# Substitutions in a nanobody against a CBS domain-containing protein

The target, a CBS domain-containing protein from Synergistales: MDIVAQDLMQKDLTVLLKDDLVIDAVKMFYIHKVTGVPVIEGDWHLVGFISESDILKATLPTYLEAITSSAFLSKEGELIFFDKIHDIGLKRVEEFMTKEVIYVDPTTSLISVVDLMMRKRVKRLPVVENGRFVGMIDRCAFCEFLMERGVLSE

The starting binder, a nanobody: QVQLVESGGGLVQTGDSLRLSCAASGRTFDLYTVGWFRQAPGKERELVAAIRPSGGSTYYADFAKGRFTISRDNAKNMLYLRMSSLKPEDTAVYYCAASEGGRLLGSPDDVDYWGQGTQVTVSS

Computed backbone of the complex, before any changes:
């Protein structure tokens, strides 16, 4: 069976530039119902991946701030939290993105893709060809493939 | 659903400046990546410039860098393209374009909504 990453990937390329504002990343998560988006620079070179978790971690207090201030869990803490989200929203995506991105090339076999997604616990896997971001594989694509080729659909 | 109407095209001379406008109708303009494409006779549509929903990030095709400036006014649902140092090779139909959310508008396939286009002709 010669199914490879290119056969599974989405060509509808939702991406951020490293200089994009975090608020635009949040808008993408909201509109597309995704938890993370690849970050590129220049001529489609993949340089990072930004997720809801990356942004939320930046807004939460440090451990020390949490244990020394019960105000965080109060209404006043909510106002501080929302002010911090607003400030972070004006900053650039590259400040918060994960720079060590797990990816595959277009010729990577289906089984290798599945193995990597399971072992690394990634939900969305970028496909990169010659340093260029060319596609995205979601776990849904694998599940759809199994349904079309599995016992339930055949 | 959004409708896009371009204006500001016309005939100008090499070296002139021109400002294109695009009026958007619809409720969620401030959630769209919007931009300008152009199509010269016999060529495919190509990106000129795009701007993110917040207006904080812009990107330009190589031929537009340093000469063109994209901007948006979300309160008025307007998109603008200021073109300076125009050359005959900038002659094309210019299209306002929008994508819901996250696509970069790198190709025509990324566009969800098109305007009707406005002609820009740059004479020698």
């Amino acid at each position: 069976m010669d199914i490879v990453a290119q056969d599974l990937m989405q060509k509808d390329l939702t991406v951020l530039l490293k200089d994009d504002l975090v608020i635009d990343a949040v808008k993408m998560f909201y509109i597309h119902k995704v938890t993370g988006v690849p970050v590129i620079e220049g001529d489609w070179h993949l340089v990072g991946f930004i997720s809801e978790s990356d942004i939320l971690k930046a807004t939460l207090p440090t451990y020390l701030e949490a244990i020394t201030s019960s105000a965080f869990l109060s209404k006043e803490g909510e106002l501080i939290f929302f002010d911090k989200i607003h400030d972070i929203g004006l900053k650039r995506v590259e400040e918060f993105m994960t720079k060590e991105v797990i990816y595959v090339d277009p010729t990577t076999s289906l089984i290798s893709v599945v193995d990597l997604m399971m072992r690394k616990r990634v939900k969305r896997l970028p496909v990169v060809e010659n340093g260029r971001f060319v596609g995205m594989i979601d776990r849904c694509a694998f599940c759809e493939f199994l349904m079309e080729r599995g016992v339930l659909s055949e | 659903q959004v409708q896009l109407v371009e204006s500001g095209g016309g005939l100008v001379q090499t070296g002139d400046s021109l400002r294109l406008s695009c009026a958007a109708s619809g409720r969620t303009f401030d959630l769209y990546t919007v931009g300008w494409f152009r199509q010269a006779p016999g060529k495919e549509r190509e990106l000129v410039a795009a701007i993110r929903p917040s207006g904080g990030s812009t990107y330009y095709a190589d031929f537009a860098k340093g000469r063109f400036t994209i901007s948006r006014d979300n309160a008025k649902n307007m998109l603008y393209l200021r073109m300076s140092s125009l050359k005959p090779e900038d002659t094309a139909v210019y299209y306002c374009a929008a994508s819901e959310g996250g696509r970069l508008l790198g190709s025509p396939d990324d566009v969800d909504y098109w305007g009707q286009g406005t002609q820009v002709t740059v004479s020698s």

The site combines loops with a helix. The binder's CDR1 loop meets target K27 and I31, CDR2 faces target L17 and the acidic D19, D20 and D24, and CDR3 reaches the hydrophobic target residues V15, L17 and W44. Numbering is sequential along each chain, not by an antibody scheme.

Every effect reflects how a model rates a predicted interface, so structures and outcomes alike are computed, not measured. Each mutant is made from, and compared with, the template: the best binder design so far.

## 1. What does R52->K do in CDR2?

The mutant is expected to be a weaker binder. Arginine forms a salt bridge with target D20 and a hydrogen bond to the target V15 backbone. Lysine keeps the charge but yields no reliable pose, suggesting that arginine's reach and branched tip matter.

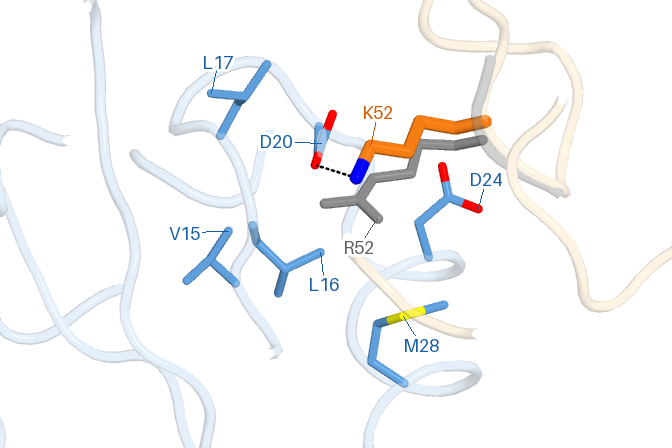
R52->K, with the old side chain gray, the new one orange, and target residues including V15 and D20 blue. In every panel, a dashed line is a polar contact in that particular model; the text counts only contacts that most of the models share.

## 2. How does S57->P fare in CDR2?

It is predicted to be deleterious. Serine hydrogen-bonds to target D20 and the backbone of target D19 and L21. Proline lacks the hydroxyl and restricts the loop, and either could explain why the binder's placement becomes uncertain.

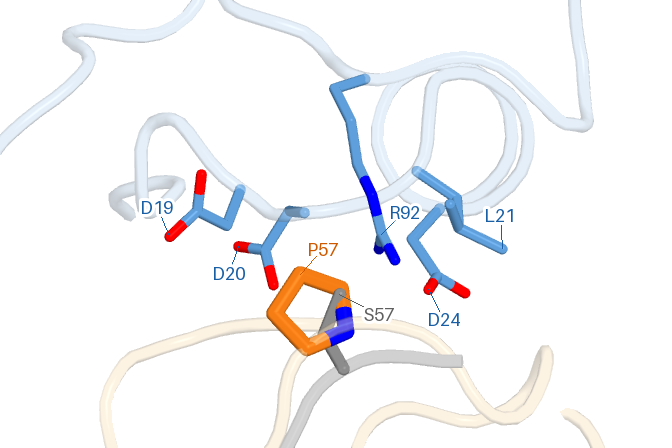
S57->P laid onto the template's pose, near target D19, D20 and L21.

## 3. What comes of G56->A + G106->P?

This mutant is more likely to bind, by the model, and becomes the template. In CDR2, position 56 trades a backbone hydrogen bond to target R92 for packing against target L21, which binder S54 now also touches. Binder R52 gains contact with target L17, while binder G102 loses its bond to target H32. The proline makes no consistent contact here but may stiffen CDR3. Neither substitution can be credited alone.

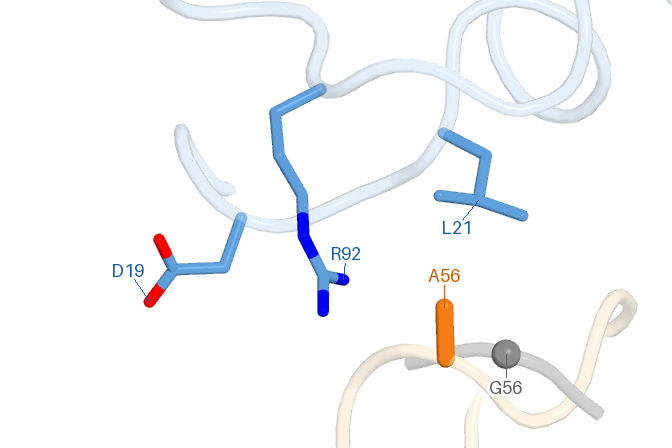
G56->A beside target D19, L21 and R92.

## 4. Does L104->M matter in CDR3?

It is predicted to be beneficial and is carried forward. Methionine keeps leucine's contacts with target V15, L17 and W44, adding packing and a backbone-to-backbone hydrogen bond with target L13. Its longer, flexible chain may fit this hydrophobic patch better. Salt bridges also appear from binder D30 to target K27 and binder D110 to target K11.

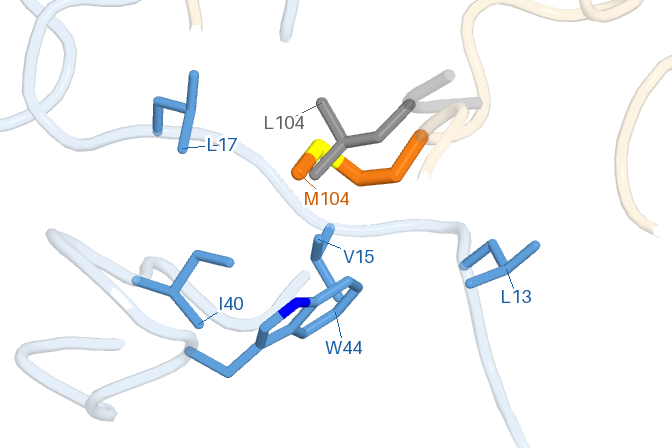
L104->M among target L13, V15, L17 and W44.

## 5. What about L31->D + D110->R?

The pair is predicted to be severely damaging, leaving no dependable pose. In CDR1, aspartate puts a charge where leucine rested against target K27 and I31. In CDR3, arginine reverses the charge that paired with target K11. Either could be responsible.

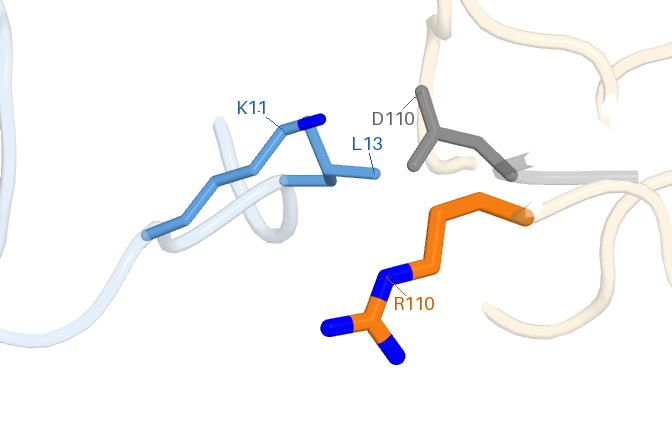
D110->R laid onto the template's pose, near target K11 and L13.

## 6. How does CDR2 respond to P53->L?

The mutant is superior by the score and becomes the template. Proline only grazed target D24 in the preceding template, whereas leucine lies against target K27, probably using the hydrocarbon stretch of that lysine as a nonpolar surface.

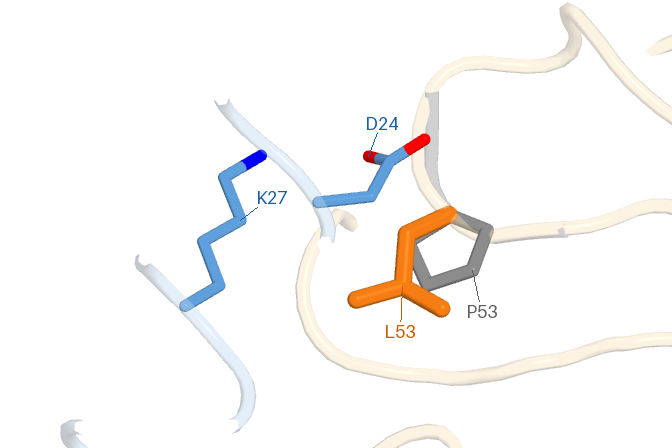
P53->L beside target D24 and K27.

## 7. What follows from S57->H?

A much weaker binder is expected. Serine now touches target L17 while hydrogen-bonding to target D19 and D20. With histidine the model cannot place the binder reliably, perhaps because the ring is too bulky for this snug spot.

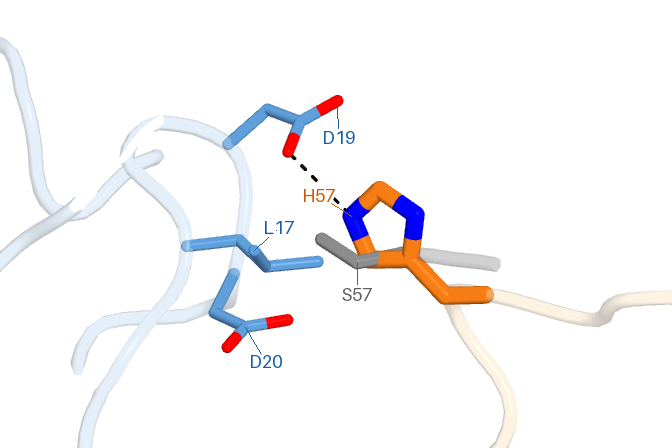
S57->H near target L17, D19 and D20.

## 8. What is the effect of Y59->H in CDR2?

It is inferior by the score. Tyrosine leans on target L17, while histidine holds no lasting contact. The smaller, more polar ring probably covers that leucine less well.

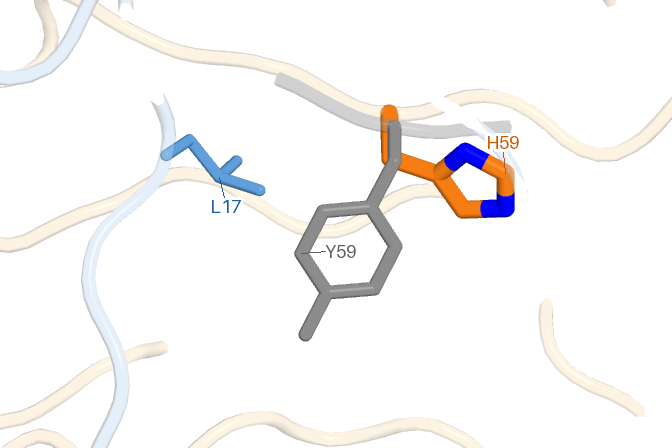
Y59->H with target L17.

## 9. How does L53->H compare?

By the model, this mutant is far less likely to bind. Leucine's packing against target K27 gives way to an uncertain pose. A rigid, polar ring may be a poor partner for the lysine's hydrocarbon chain.

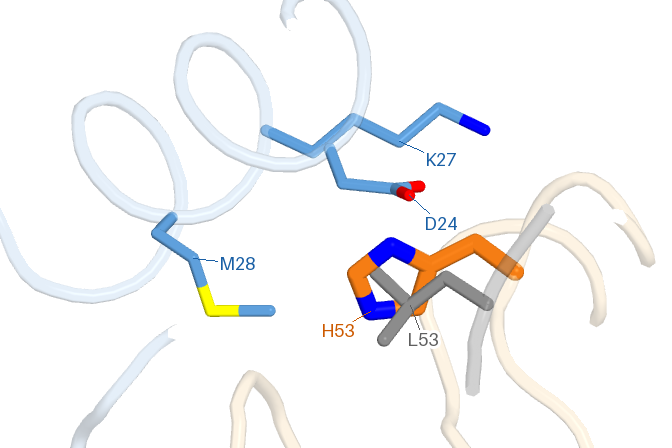
L53->H near target D24, K27 and M28.

## 10. What happens with S57->R + Y59->E?

Together they are predicted to be strongly deleterious. Arginine still touches target L17 but lacks serine's hydrogen bonds, and glutamate loses tyrosine's contact with that leucine. The binder shifts, moving its L53 from target K27 to target D24 and M28. The two effects cannot be separated.

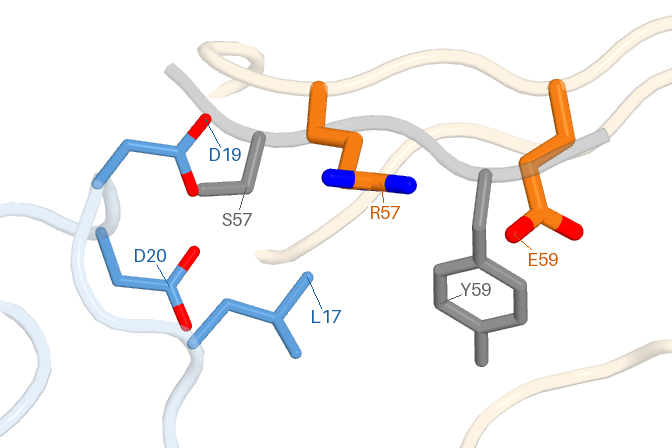
S57->R + Y59->E near target L17, D19 and D20.

## 11. Does R103->M make a difference in CDR3?

Yes, it is far inferior by the score. In the template, arginine lies against target L13 and H32, and methionine keeps only the first. Binder M104 also loses its backbone bond to target L13, binder P106 a contact it now makes with target W44, and binder Y59 its contact with target L17. Arginine may therefore help seat the whole loop.

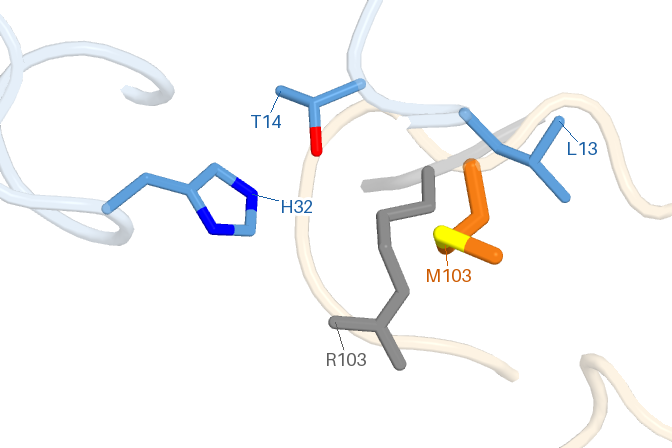
R103->M beside target L13, T14 and H32.

## 12. Where does S54->E in CDR2 lead?

It gives what is expected to be a weaker binder. Glutamate adds packing and a salt bridge to target K27, but replaces serine's side-chain hydrogen bond to target D24 with a nearby like charge. Repulsion plausibly outweighs the gains.

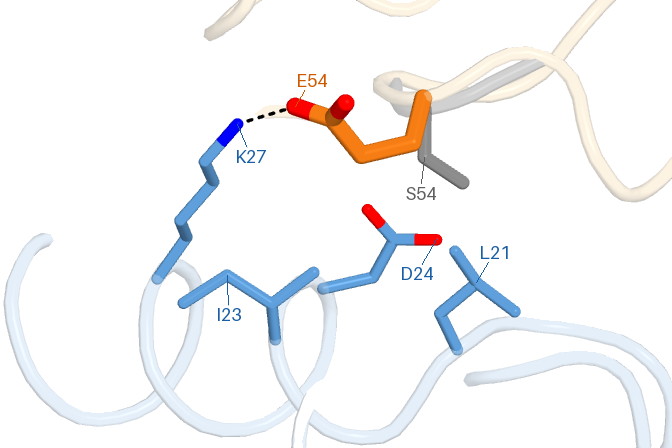
S54->E among target L21, I23, D24 and K27.

## 13. What does L31->F do in CDR1?

It is predicted to be neutral, and the template keeps leucine. Both side chains contact target K27 and I31. Phenylalanine also reaches target Y30, with no evident benefit.

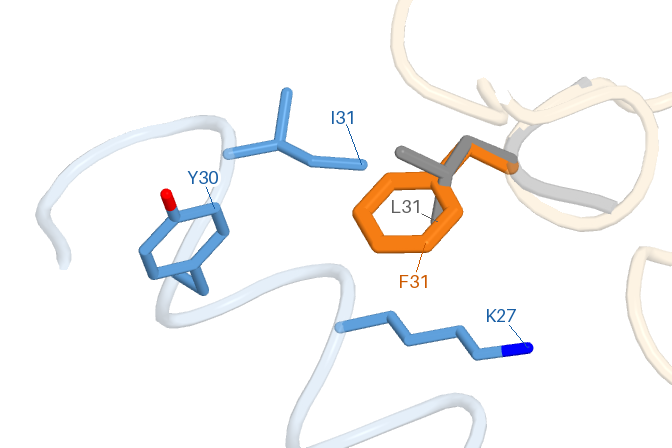
L31->F beside target K27, Y30 and I31.

## 14. How does Y59->M fare?

It is predicted to be highly damaging. Methionine loses tyrosine's hold on target L17, and hydrogen bonds from binder S57 to target D19 and binder G101 to target H32 disappear. Taken with histidine's result, this suggests a need for a large aromatic ring.

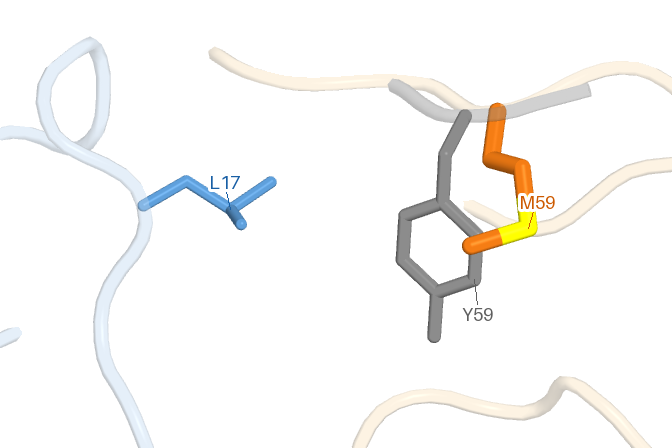
Y59->M with target L17.

## 15. What about G102->W in CDR3?

The model makes binding much less likely and settles on no trustworthy pose. Glycine only brushes target M28, so its value may lie in its small size or backbone freedom, both of which tryptophan removes.

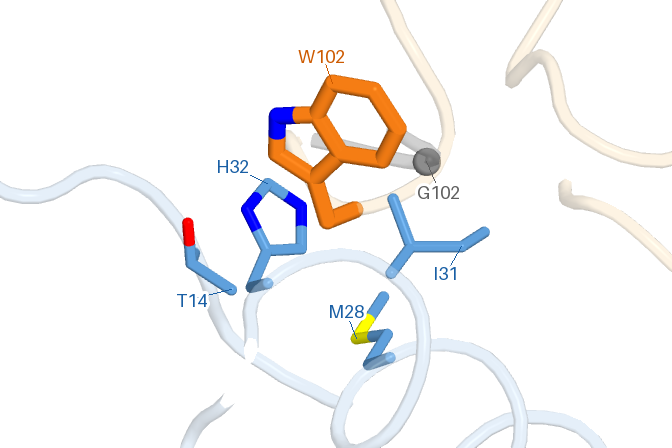
G102->W near target T14, M28, I31 and H32.

## 16. What results from R52->L?

The mutant is expected to be a far weaker binder, and its placement is uncertain. Leucine can form neither arginine's salt bridge to target D20 nor its hydrogen bond to target V15, which probably explains the loss.

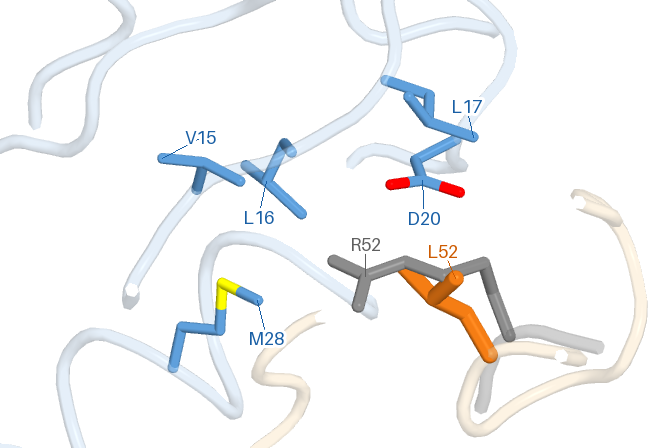
R52->L near target V15, L17 and D20.

## 17. How does L53->S + S57->E turn out?

It is greatly inferior by the score, with no convincing pose. Serine offers little of leucine's surface to target K27, while glutamate would bring negative charge beside target D19 and D20. Both may contribute.

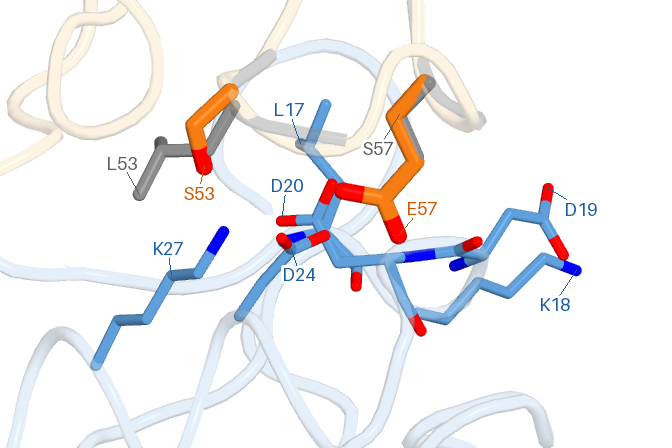
L53->S + S57->E laid onto the template's pose, near target D19, D20 and K27.

## 18. What comes of R52->I + G102->P?

This pair is predicted to be very deleterious, and the model cannot position it securely. Isoleucine removes arginine's polar bonds to target V15 and D20, and proline may distort CDR3 near target M28. Their separate shares are unknown.

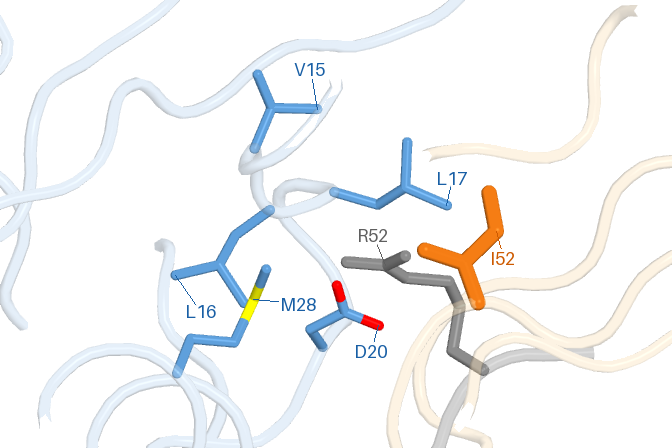
R52->I laid onto the template's pose, near target V15, L17 and D20.

## What does this target want from a binder?

The best design carries P53->L + G56->A + L104->M + G106->P and is far more likely to bind than the start, by the model.

Its sequence: QVQLVESGGGLVQTGDSLRLSCAASGRTFDLYTVGWFRQAPGKERELVAAIRLSGASTYYADFAKGRFTISRDNAKNMLYLRMSSLKPEDTAVYYCAASEGGRMLPSPDDVDYWGQGTQVTVSS

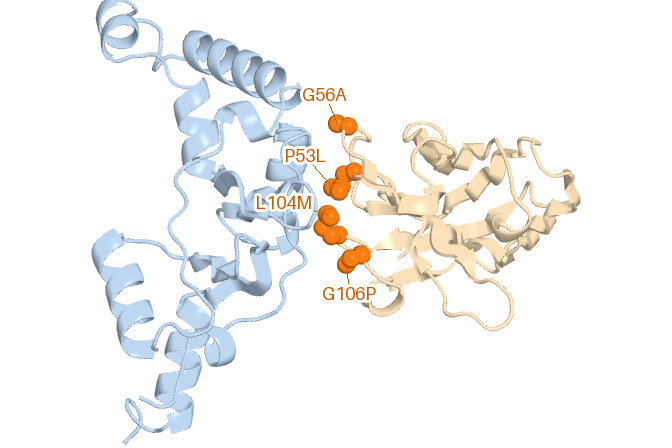
The final complex, with the target pale blue, the binder pale orange and the substituted side chains as orange spheres.

In CDR2, the predictions favor arginine at 52 to engage target V15 and D20, and small hydrogen-bonding serines at 54 and 57 facing the target's aspartates. Around them, they favor nonpolar packing: leucine at 53 on target K27 and tyrosine at 59 on target L17. Alanine at 56 and proline at 106 are supported only as a pair.

In CDR3, the model prefers methionine at 104 on the hydrophobic patch, arginine at 103 against target L13 and H32, and glycine at 102. In CDR1, position 31 accepts leucine or phenylalanine. Binder D30 and D110 pair with target lysines, though neither is tested alone.

The predictions argue against replacing binder R52, Y59 or R103, adding bulk at 57 or 102, putting histidine at 53, and placing acidic side chains beside the target's aspartates.